# Mutations in an antibody Fv designed against an N-acetyltransferase

Target N-acetyltransferase: MYLRPILPLDRDPLAHLVRRIENFNTSEVDIALELIDEAVQKKDQSSYKIIVALEPEGEEERILGYICFGKTPMTEHTYDLYWIAVDPERRGRGVGNQLLKAMEESLRHNGGRTIRVETSSRETYDGTLEFYTNTGFIMVGRIPKFYQENDDLIILCKTL

Starting Fv, numbered sequentially along each chain: VH: QVQLVQSGAEVKKPGSSVKVSCKVSGGDDDDYFINWVRQAPGQGLEWMGRIFPGYILPNYAQKFQGRVTITADESTSTAYMELSSLRSEDTAVYYCARQDDYDNSIIWGQGTMVTVSS VL: DIQMTQSPSSLSASVGDRVTITCQASQDIGNYLNWYQHKPGKAPNLLISDGSNPQTGVPSRFSGSGSGTHFTFTISSLQPEDIATYYCQHERRGPTWTFGQGTKLEIK

Backbone model:
């Protein structure tokens, strides 16, 4: 597999991937697509950067997953990890880890020092929380009932 | 319009390193790849690797993995290719090429002659 | 791992001749093949993209055709300034640029 920035031709395959993520509700799909569309349309002026993981498939490329991140506003060297998604049919191949490493390396070269990620305490996100803790993120806060009655905001950080 | 200007010719001894620069001028954004290609005397064109300067995201040819390092400085719009542990067969002209997949253009630098001799 | 094999390795032709160069890919690459002209002391010059699409300003005597594994580059009427080495190149199945070994064209 190899990694590169998003290109315009990736928009439709990424939309298809996002709609297949089982733990994404309709609002989450809509937000993910909005970020993808901005990254493609605004290019280097986008608030969102996207790295895509790919492999060859016949004469074309197949998308394995993507990571979306951006500079945290009003900070000198903090970045937000907005989204990381792997094709459900391609899990168990280390795609999420490779996407995260690529983002971290890119951020280090750009003077990044802190990655912040926010996630839900919902049961459907348990695998996501475990992924972050296993890759060196540390929980730094929890806001009870932030999203709804049984859905807290969990805040994690990683130092680069 | 967009122009790529490379650093000057270099003469190096075996076992040393060389770092070639490629300055991009006249562009409006940093959404492009910089590829590195070389040609040894009497040989064909050989791809070495690339970087996306906006993300600092390099890829390397397997042949050069471990010997080549491609970097970029976005503040100066300059990409760099460093080749270590030089040997006589690394004598070549080294080119950078800007690949823009949004408009499907490829623009080449003028080339940098690197001579490796004892 | 895509390999590109050009034929012939070199050729000599007269001004006004039709020149044909072929490129074989080791696997089906669709139409994702480019043709370059390279003169000594100059940067490589992209002439034809995606099998058959001429670049802006490229003379009409240069053309490309083919898809899959077999591609052809043609100069319909050779001119003195066409002395160069010509390369096919593939670039869509990953980050790698793969070049054919080149065809050296000389004029009699």
């Amino acid at each position: 597999m190899y990694l590169r920035p998003i290109l315009p031709l990736d928009r439709d395959p990424l939309a298809h991937l996002v709609r297949r993520i089982e733990n994404f509700n309709t609002s989450e799909v809509d937000i993910a697509l909005e970020l993808i569309d901005e990254a493609v349309q605004k290019k280097d002026q986008s608030s969102y950067k996207i790295i895509v993981a790919l492999e060859p498939e016949g004469e074309e490329e197949r998308i394995l997953g993507y990571i979306c991140f951006g500079k945290t506003p009003m900070t000198e060297h903090t970045y937000d990890l907005y989204w990381i998604a792997v094709d459900p049919e391609r899990r168990g191949r280390g795609v999420g880890n490779q996407l995260l490493k690529a983002m971290e390396e890119s951020l280090r070269h750009n003077g990044g020092r802190t990655i912040r990620v926010e996630t839900s305490s919902r049961e459907t996100y348990d695998g996501t929380l475990e992924f972050y803790t296993n890759t060196g993120f540390i929980m730094v806060g929890r806001i009870p009932k932030f999203y709804q009655e049984n859905d807290d905001l969990i805040i994690l950080c990683k130092t680069l | 319009q967009v122009q790529l200007v490379q650093s000057g010719a270099e003469v190096k001894k075996p076992g040393s390193s060389v770092k070639v620069s490629c300055k991009v001028s006249g562009g409006d954004d940093d959404d492009y790849f910089i590829n590195w290609v070389r040609q040894a005397p009497g040989q064909g064109l050989e791809w070495m690797g690339r970087i996306f300067p906006g993300y600092i995201l390099p890829n390397y040819a397997q042949k050069f993995q471990g010997r080549v390092t491609i970097t970029a400085d976005e503040s100066t719009s300059t990409a760099y290719m460093e080749l270590s542990s030089l040997r006589s067969e690394d004598t070549a002209v080294y080119y950078c090429a800007r690949q823009d997949d949004y408009d499907n253009s490829i623009i080449w630098g003028q080339g940098t002659m690197v001579t490796v001799s004892s | 791992d895509i390999q590109m094999t050009q034929s012939p390795s070199s050729l000599s032709a007269s001004v006004g001749d039709r020149v044909t160069i072929t490129c074989q890919a080791s696997q089906d690459i669709g139409n994702y093949l480019n043709w370059y002209q390279h003169k000594p002391g100059k940067a490589p010059n992209l002439l034809i993209s995606d099998g058959s699409n001429p670049q802006t300003g490229v003379p009409s005597r240069f053309s490309g055709s083919g898809s899959g594994t077999h591609f052809t580059f043609t100069i319909s009427s050779l001119q003195p300034e066409d002395i160069a080495t010509y390369y096919c190149q593939h670039e869509r199945r990953g980050p790698t640029w793969t070049f054919g070994q080149g065809t050296k064209l000389e004029i009699k």

Every structure and outcome here reflects a computed view of the interface, and none was measured in a laboratory.

## Heavy-chain D29V + light-chain G94A

This candidate ranked lower than the starting design, which remained the parent. Valine could not keep the salt bridge from heavy-chain D29 to target K43, and light-chain A94 lost the glycine's backbone hydrogen bond to target Y2. Heavy-chain D100 paired with target K43 instead, apparently without making up the loss.

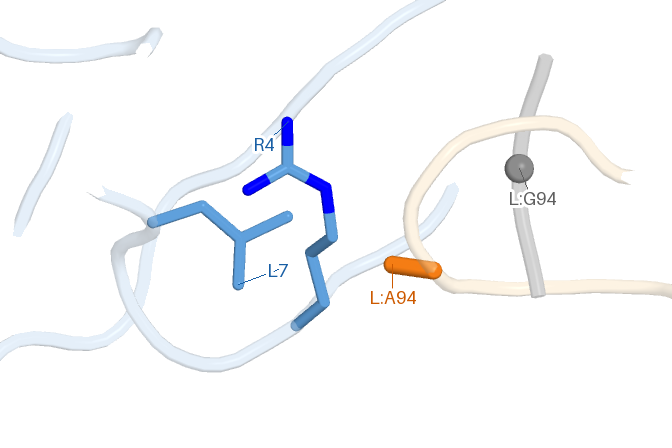
Light-chain G94A near target R4 and L7, with the old binder overlaid on the new pose, the old residue gray, the new orange and the target blue. The close-ups each come from a single predicted structure, whose polar contacts are dashed; the text follows the consensus of the predictions, so the two can differ.

## Heavy-chain Y55L + N-for-I substitution at 56 (I56N)

Y55L + I56N was predicted to bind better and became the parent. Heavy-chain L55 gave up the tyrosine's contacts with target I50 and F69 but still lay against P5, K49 and I51. Heavy-chain N56 stayed against target H109, which gained a hydrogen bond from the heavy-chain A72 backbone. A smaller residue and a more polar neighbor may have seated the loop better, though their effects were not separated.

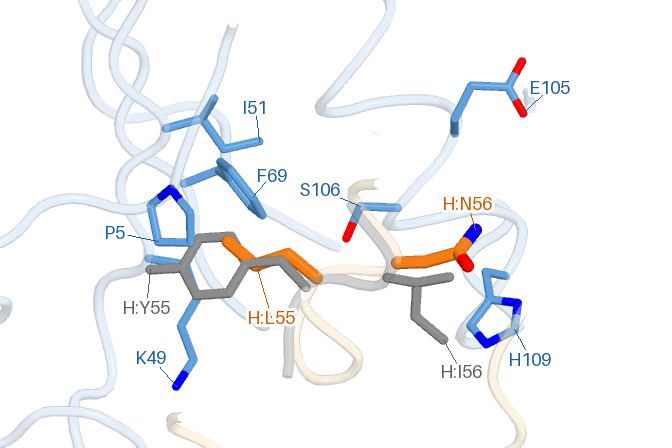
Heavy-chain Y55L + I56N among target P5, K49, I51, F69 and H109.

## Heavy-chain F33V + L55I + light-chain D28N

Predicted binding was sharply reduced. Heavy-chain V33 no longer reached target P5, I55 lost target K49, and heavy-chain L57 parted from target P5 and I51. Light-chain N28 turned a likely repulsion with target E59 into a hydrogen bond, but the lost nonpolar packing probably mattered more.

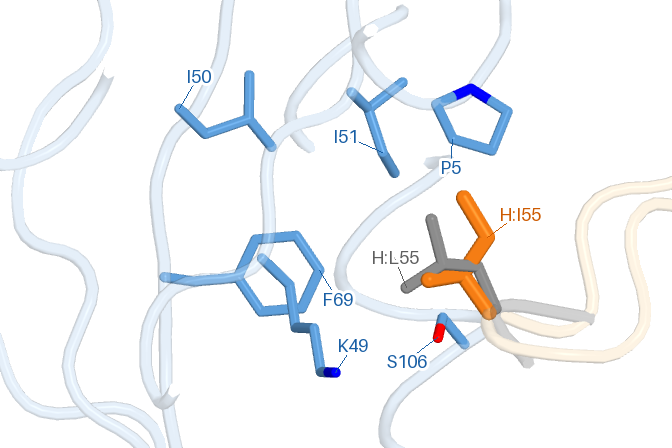
Heavy-chain L55I beside target P5, K49 and I51.

## Heavy-chain D28T + L57I + light-chain G30K

Predicted binding was essentially unchanged, and the parent was kept. Heavy-chain position 28 had no stable contact before or after. Heavy-chain I57 retained target R4, P5 and I51 but lost L3. Light-chain K30 traded a backbone hydrogen bond to target E59 for packing there and a salt bridge to E60, with no net gain for the combination.

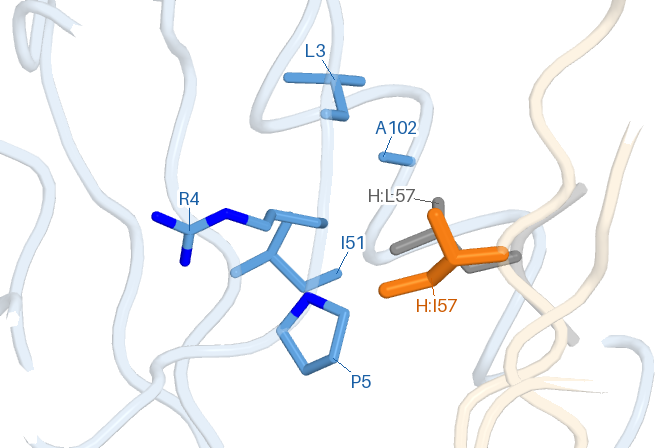
Heavy-chain L57I with target L3, R4, P5 and I51.

## Heavy-chain Y102T + light-chain Y32F

These mutations were predicted to be harmless but were not carried forward. Heavy-chain Y102 had rested on target P8 and K43 and hydrogen-bonded to the V40 backbone. Threonine instead bonded to target K43, which also gained a salt bridge from heavy-chain D101, perhaps in compensation. Light-chain Y32 had only grazed target E59 and E60, so phenylalanine had little to lose.

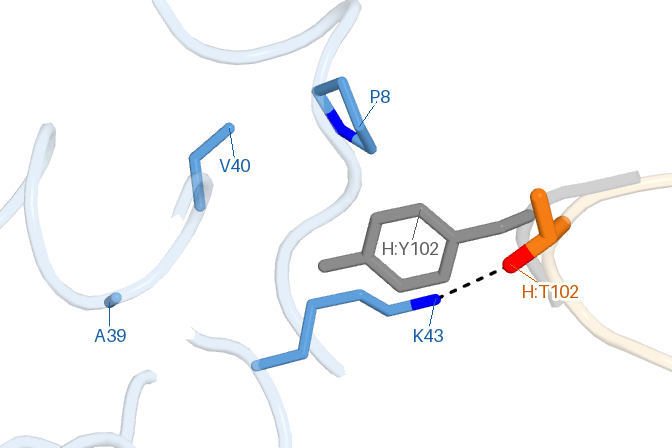
Heavy-chain Y102T near target P8, V40 and K43.

## Heavy-chain N56G + Y102F + light-chain R92L

This candidate ranked far lower. No reliable pose emerged, so contacts could not explain the result. In the parent, heavy-chain N56 had met target H109, heavy-chain Y102 had bonded to the target V40 backbone, and light-chain R92 had brushed target E61.

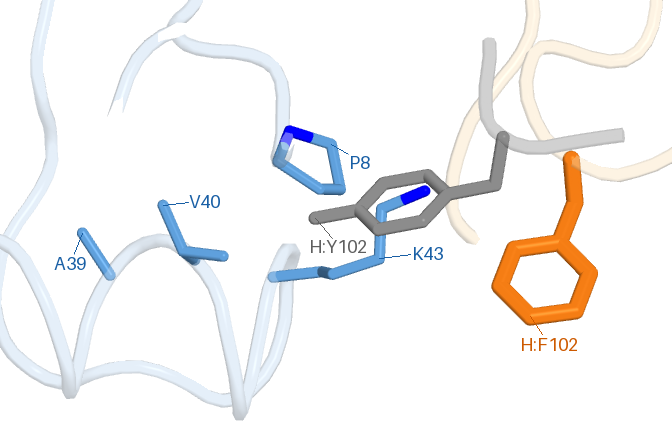
Heavy-chain Y102F with target P8, V40 and K43.

## Heavy-chain L57V + D101N + light-chain G30K

The combination underperformed badly in silico. The shorter heavy-chain V57 kept target L3 and I51 but lost R4 and P5. Heavy-chain N101 still touched target L7, while the heavy-chain D30 backbone lost its bond to target D44. Light-chain K30 made the same contacts as in the earlier neutral candidate, suggesting that the heavy-chain mutations were responsible.

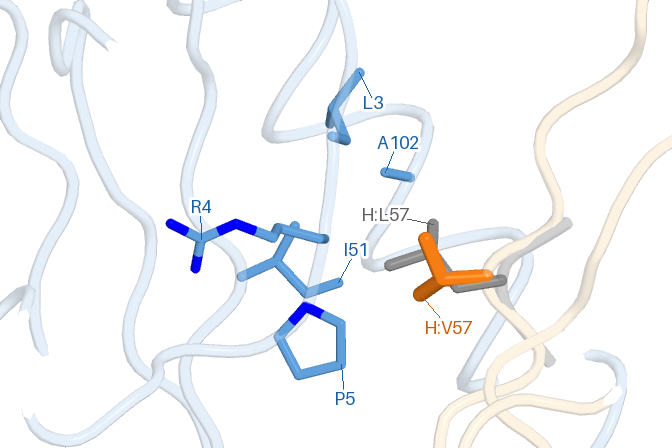
Heavy-chain L57V beside target L3, R4, P5 and I51.

## Heavy-chain G54Q + L57W + light-chain R93T

These mutations were predicted to be very harmful, and the complex could not be modelled with confidence. Tryptophan may have been too bulky where heavy-chain L57 had fitted against target L3, R4, P5 and I51. Replacing the flexible heavy-chain G54, or the light-chain arginine that had bonded to the target G58 backbone, could equally have contributed.

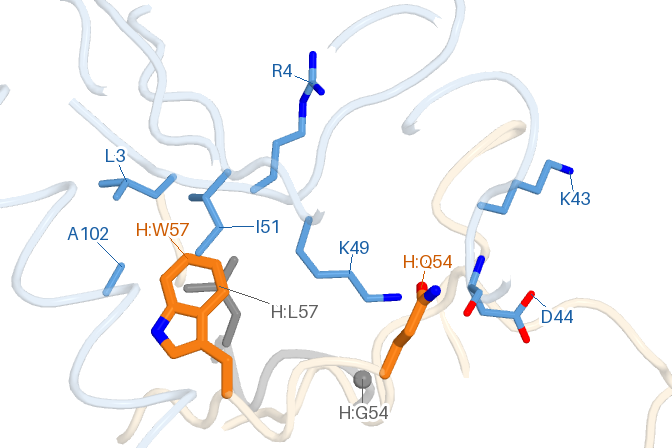
Heavy-chain L57W + G54Q with target L3, R4, D44, K49 and I51.

## Heavy-chain F33Y + R50K + G54P

This candidate was predicted to bind much worse. Heavy-chain Y33 only skimmed target P5, where phenylalanine had packed, and K50 lost the arginine's faint contact with target R4. Heavy-chain P54 remained marginal to target N110, but proline restricts the backbone and may have shifted the loop. Heavy-chain D30 and D31 both lost hydrogen bonds to target D44.

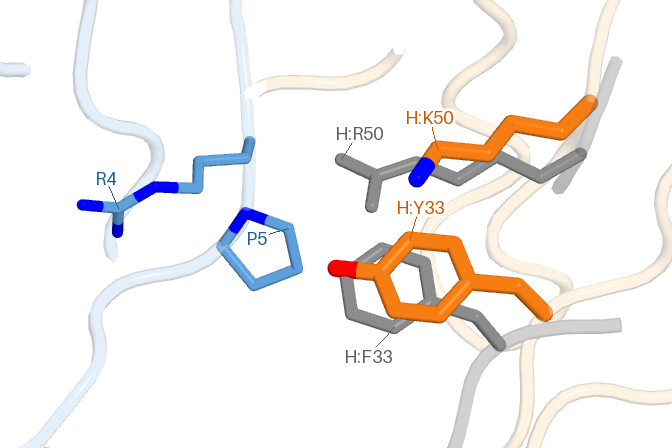
Heavy-chain F33Y + R50K near target R4 and P5.

## Heavy-chain D31S + L57I + light-chain G30K

This candidate outperformed the parent in silico and replaced it. Heavy-chain S31 gave up the aspartate's contacts with target D44 but also removed a negative charge beside it. Heavy-chain I57 preserved the leucine's packing, and light-chain K30 again paired with target E60. Because those two mutations had been neutral alongside heavy-chain D28T, relief of repulsion by D31S was a plausible, though not isolated, source of the gain.

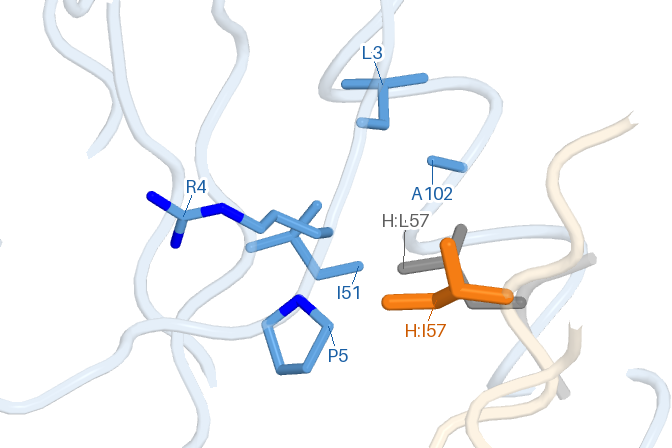
Heavy-chain L57I among target L3, R4, P5, I51 and A102.

## Heavy-chain F33Y + N56L + light-chain Y32S

Predicted binding fell steeply. Heavy-chain Y33 again made only glancing contact with target P5. Heavy-chain L56 still met target H109, but the heavy-chain A72 backbone bond to that histidine disappeared. Light-chain S32 lost the hydrogen bond that tyrosine made to target E60 in this parent. Any of these losses could have mattered.

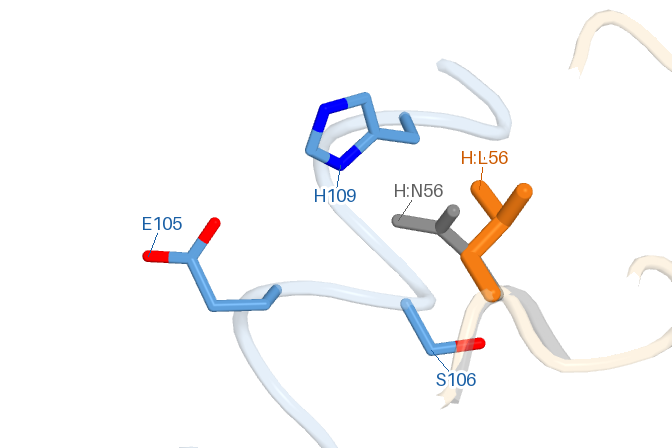
Heavy-chain N56L beside target E105, S106 and H109.

## Heavy-chain G54K + N59L

The pair ranked lower than the parent. Heavy-chain K54 gained a salt bridge to target D44 and a backbone bond to N110, but brought its charge close to target K49. Heavy-chain L59 lost the asparagine's hydrogen bond to the target L3 backbone, and heavy-chain I57 left target P5. The new polar contacts seemingly did not cover these costs.

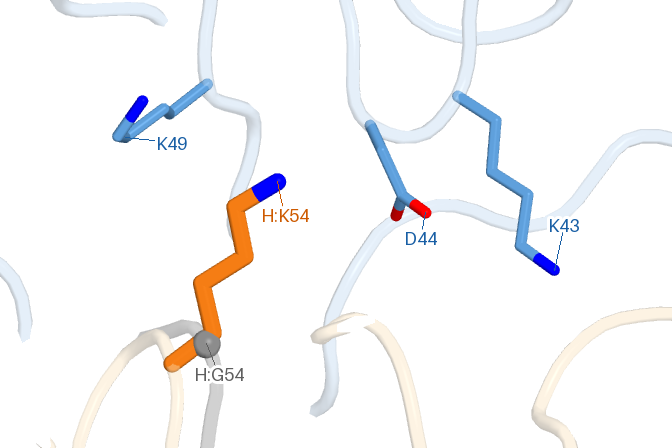
Heavy-chain G54K near target K43, D44 and K49.

## Heavy-chain L55S + Y102D + light-chain Y32T

This set was predicted to be strongly harmful. Heavy-chain S55 kept the backbone bond to target S106 but lost the leucine's packing against P5 and K49. Heavy-chain D102 exchanged the tyrosine's contacts for a salt bridge to target K43, and light-chain T32 bonded to target E59 instead of E60. Polar contacts again appeared a poor substitute for packing around target P5.

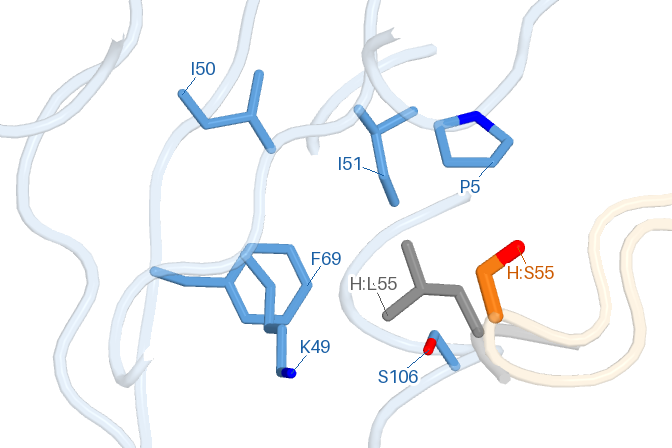
Heavy-chain L55S with target P5, K49, I51 and S106.

## Heavy-chain D29S + D101H + light-chain R93L

Predicted binding improved, and all three mutations were kept. Heavy-chain S29 surrendered a salt bridge to target K43 but hydrogen-bonded to D44, which the aspartate had probably repelled. Heavy-chain H101 kept target L7, packed against P5 and bonded to the backbone of P5 and I6. Light-chain L93 lost the arginine's packing and its bond to the target G58 backbone, which light-chain Q27 now engaged. The heavy-chain gains offered the likelier explanation.

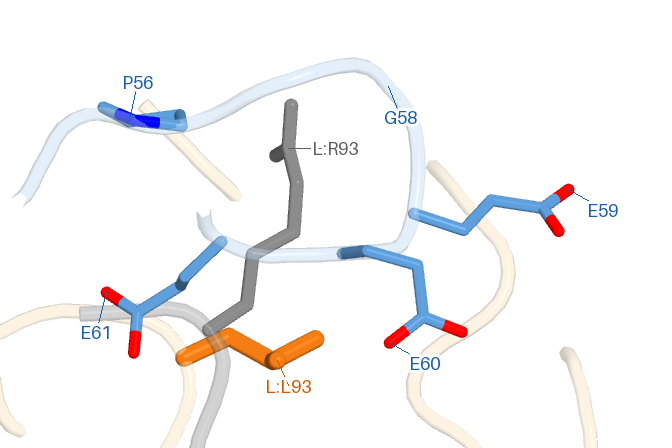
Light-chain R93L near target P56, G58, E59 and E61.

## The final design and what the target favors

The last candidate was the best overall, ranking far above the start with a confidently predicted interface. It carried heavy-chain D29S + D31S + Y55L + I56N + L57I + D101H and light-chain G30K + R93L.

Final sequence: VH: QVQLVQSGAEVKKPGSSVKVSCKVSGGDSDSYFINWVRQAPGQGLEWMGRIFPGLNIPNYAQKFQGRVTITADESTSTAYMELSSLRSEDTAVYYCARQDHYDNSIIWGQGTMVTVSS VL: DIQMTQSPSSLSASVGDRVTITCQASQDIKNYLNWYQHKPGKAPNLLISDGSNPQTGVPSRFSGSGSGTHFTFTISSLQPEDIATYYCQHERLGPTWTFGQGTKLEIK

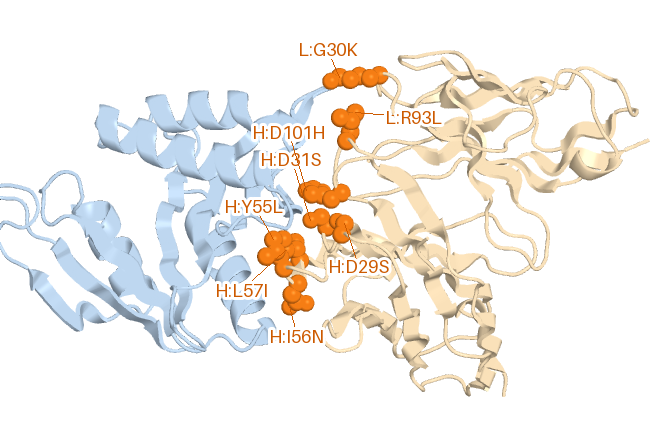
The final complex, with the target pale blue, the binder pale orange and side chains changed from the start as orange spheres.

The predictions favored close packing around target P5, supplied by heavy-chain F52, leucine at 55, and leucine or isoleucine at 57. Histidine at heavy-chain 101 extended that patch and bonded to the target backbone, while heavy-chain N56 lay against target H109. Near target D44, the favored designs had small, neutral serines at heavy-chain 29 and 31 and kept the heavy-chain D30 backbone bond. Heavy-chain Y102 covered target L7, P8 and K43, although threonine was tolerated in one combination. Light-chain K30 complemented target E60 without a demonstrated benefit of its own.

The predictions disfavored combinations that loosened the packing on target P5, even when they added salt bridges. Candidates also ranked lower whenever they replaced heavy-chain F33 or G54, or carried isoleucine or serine at heavy-chain 55, glycine or leucine at 56, or valine or tryptophan at 57, though none of these mutations was tried alone.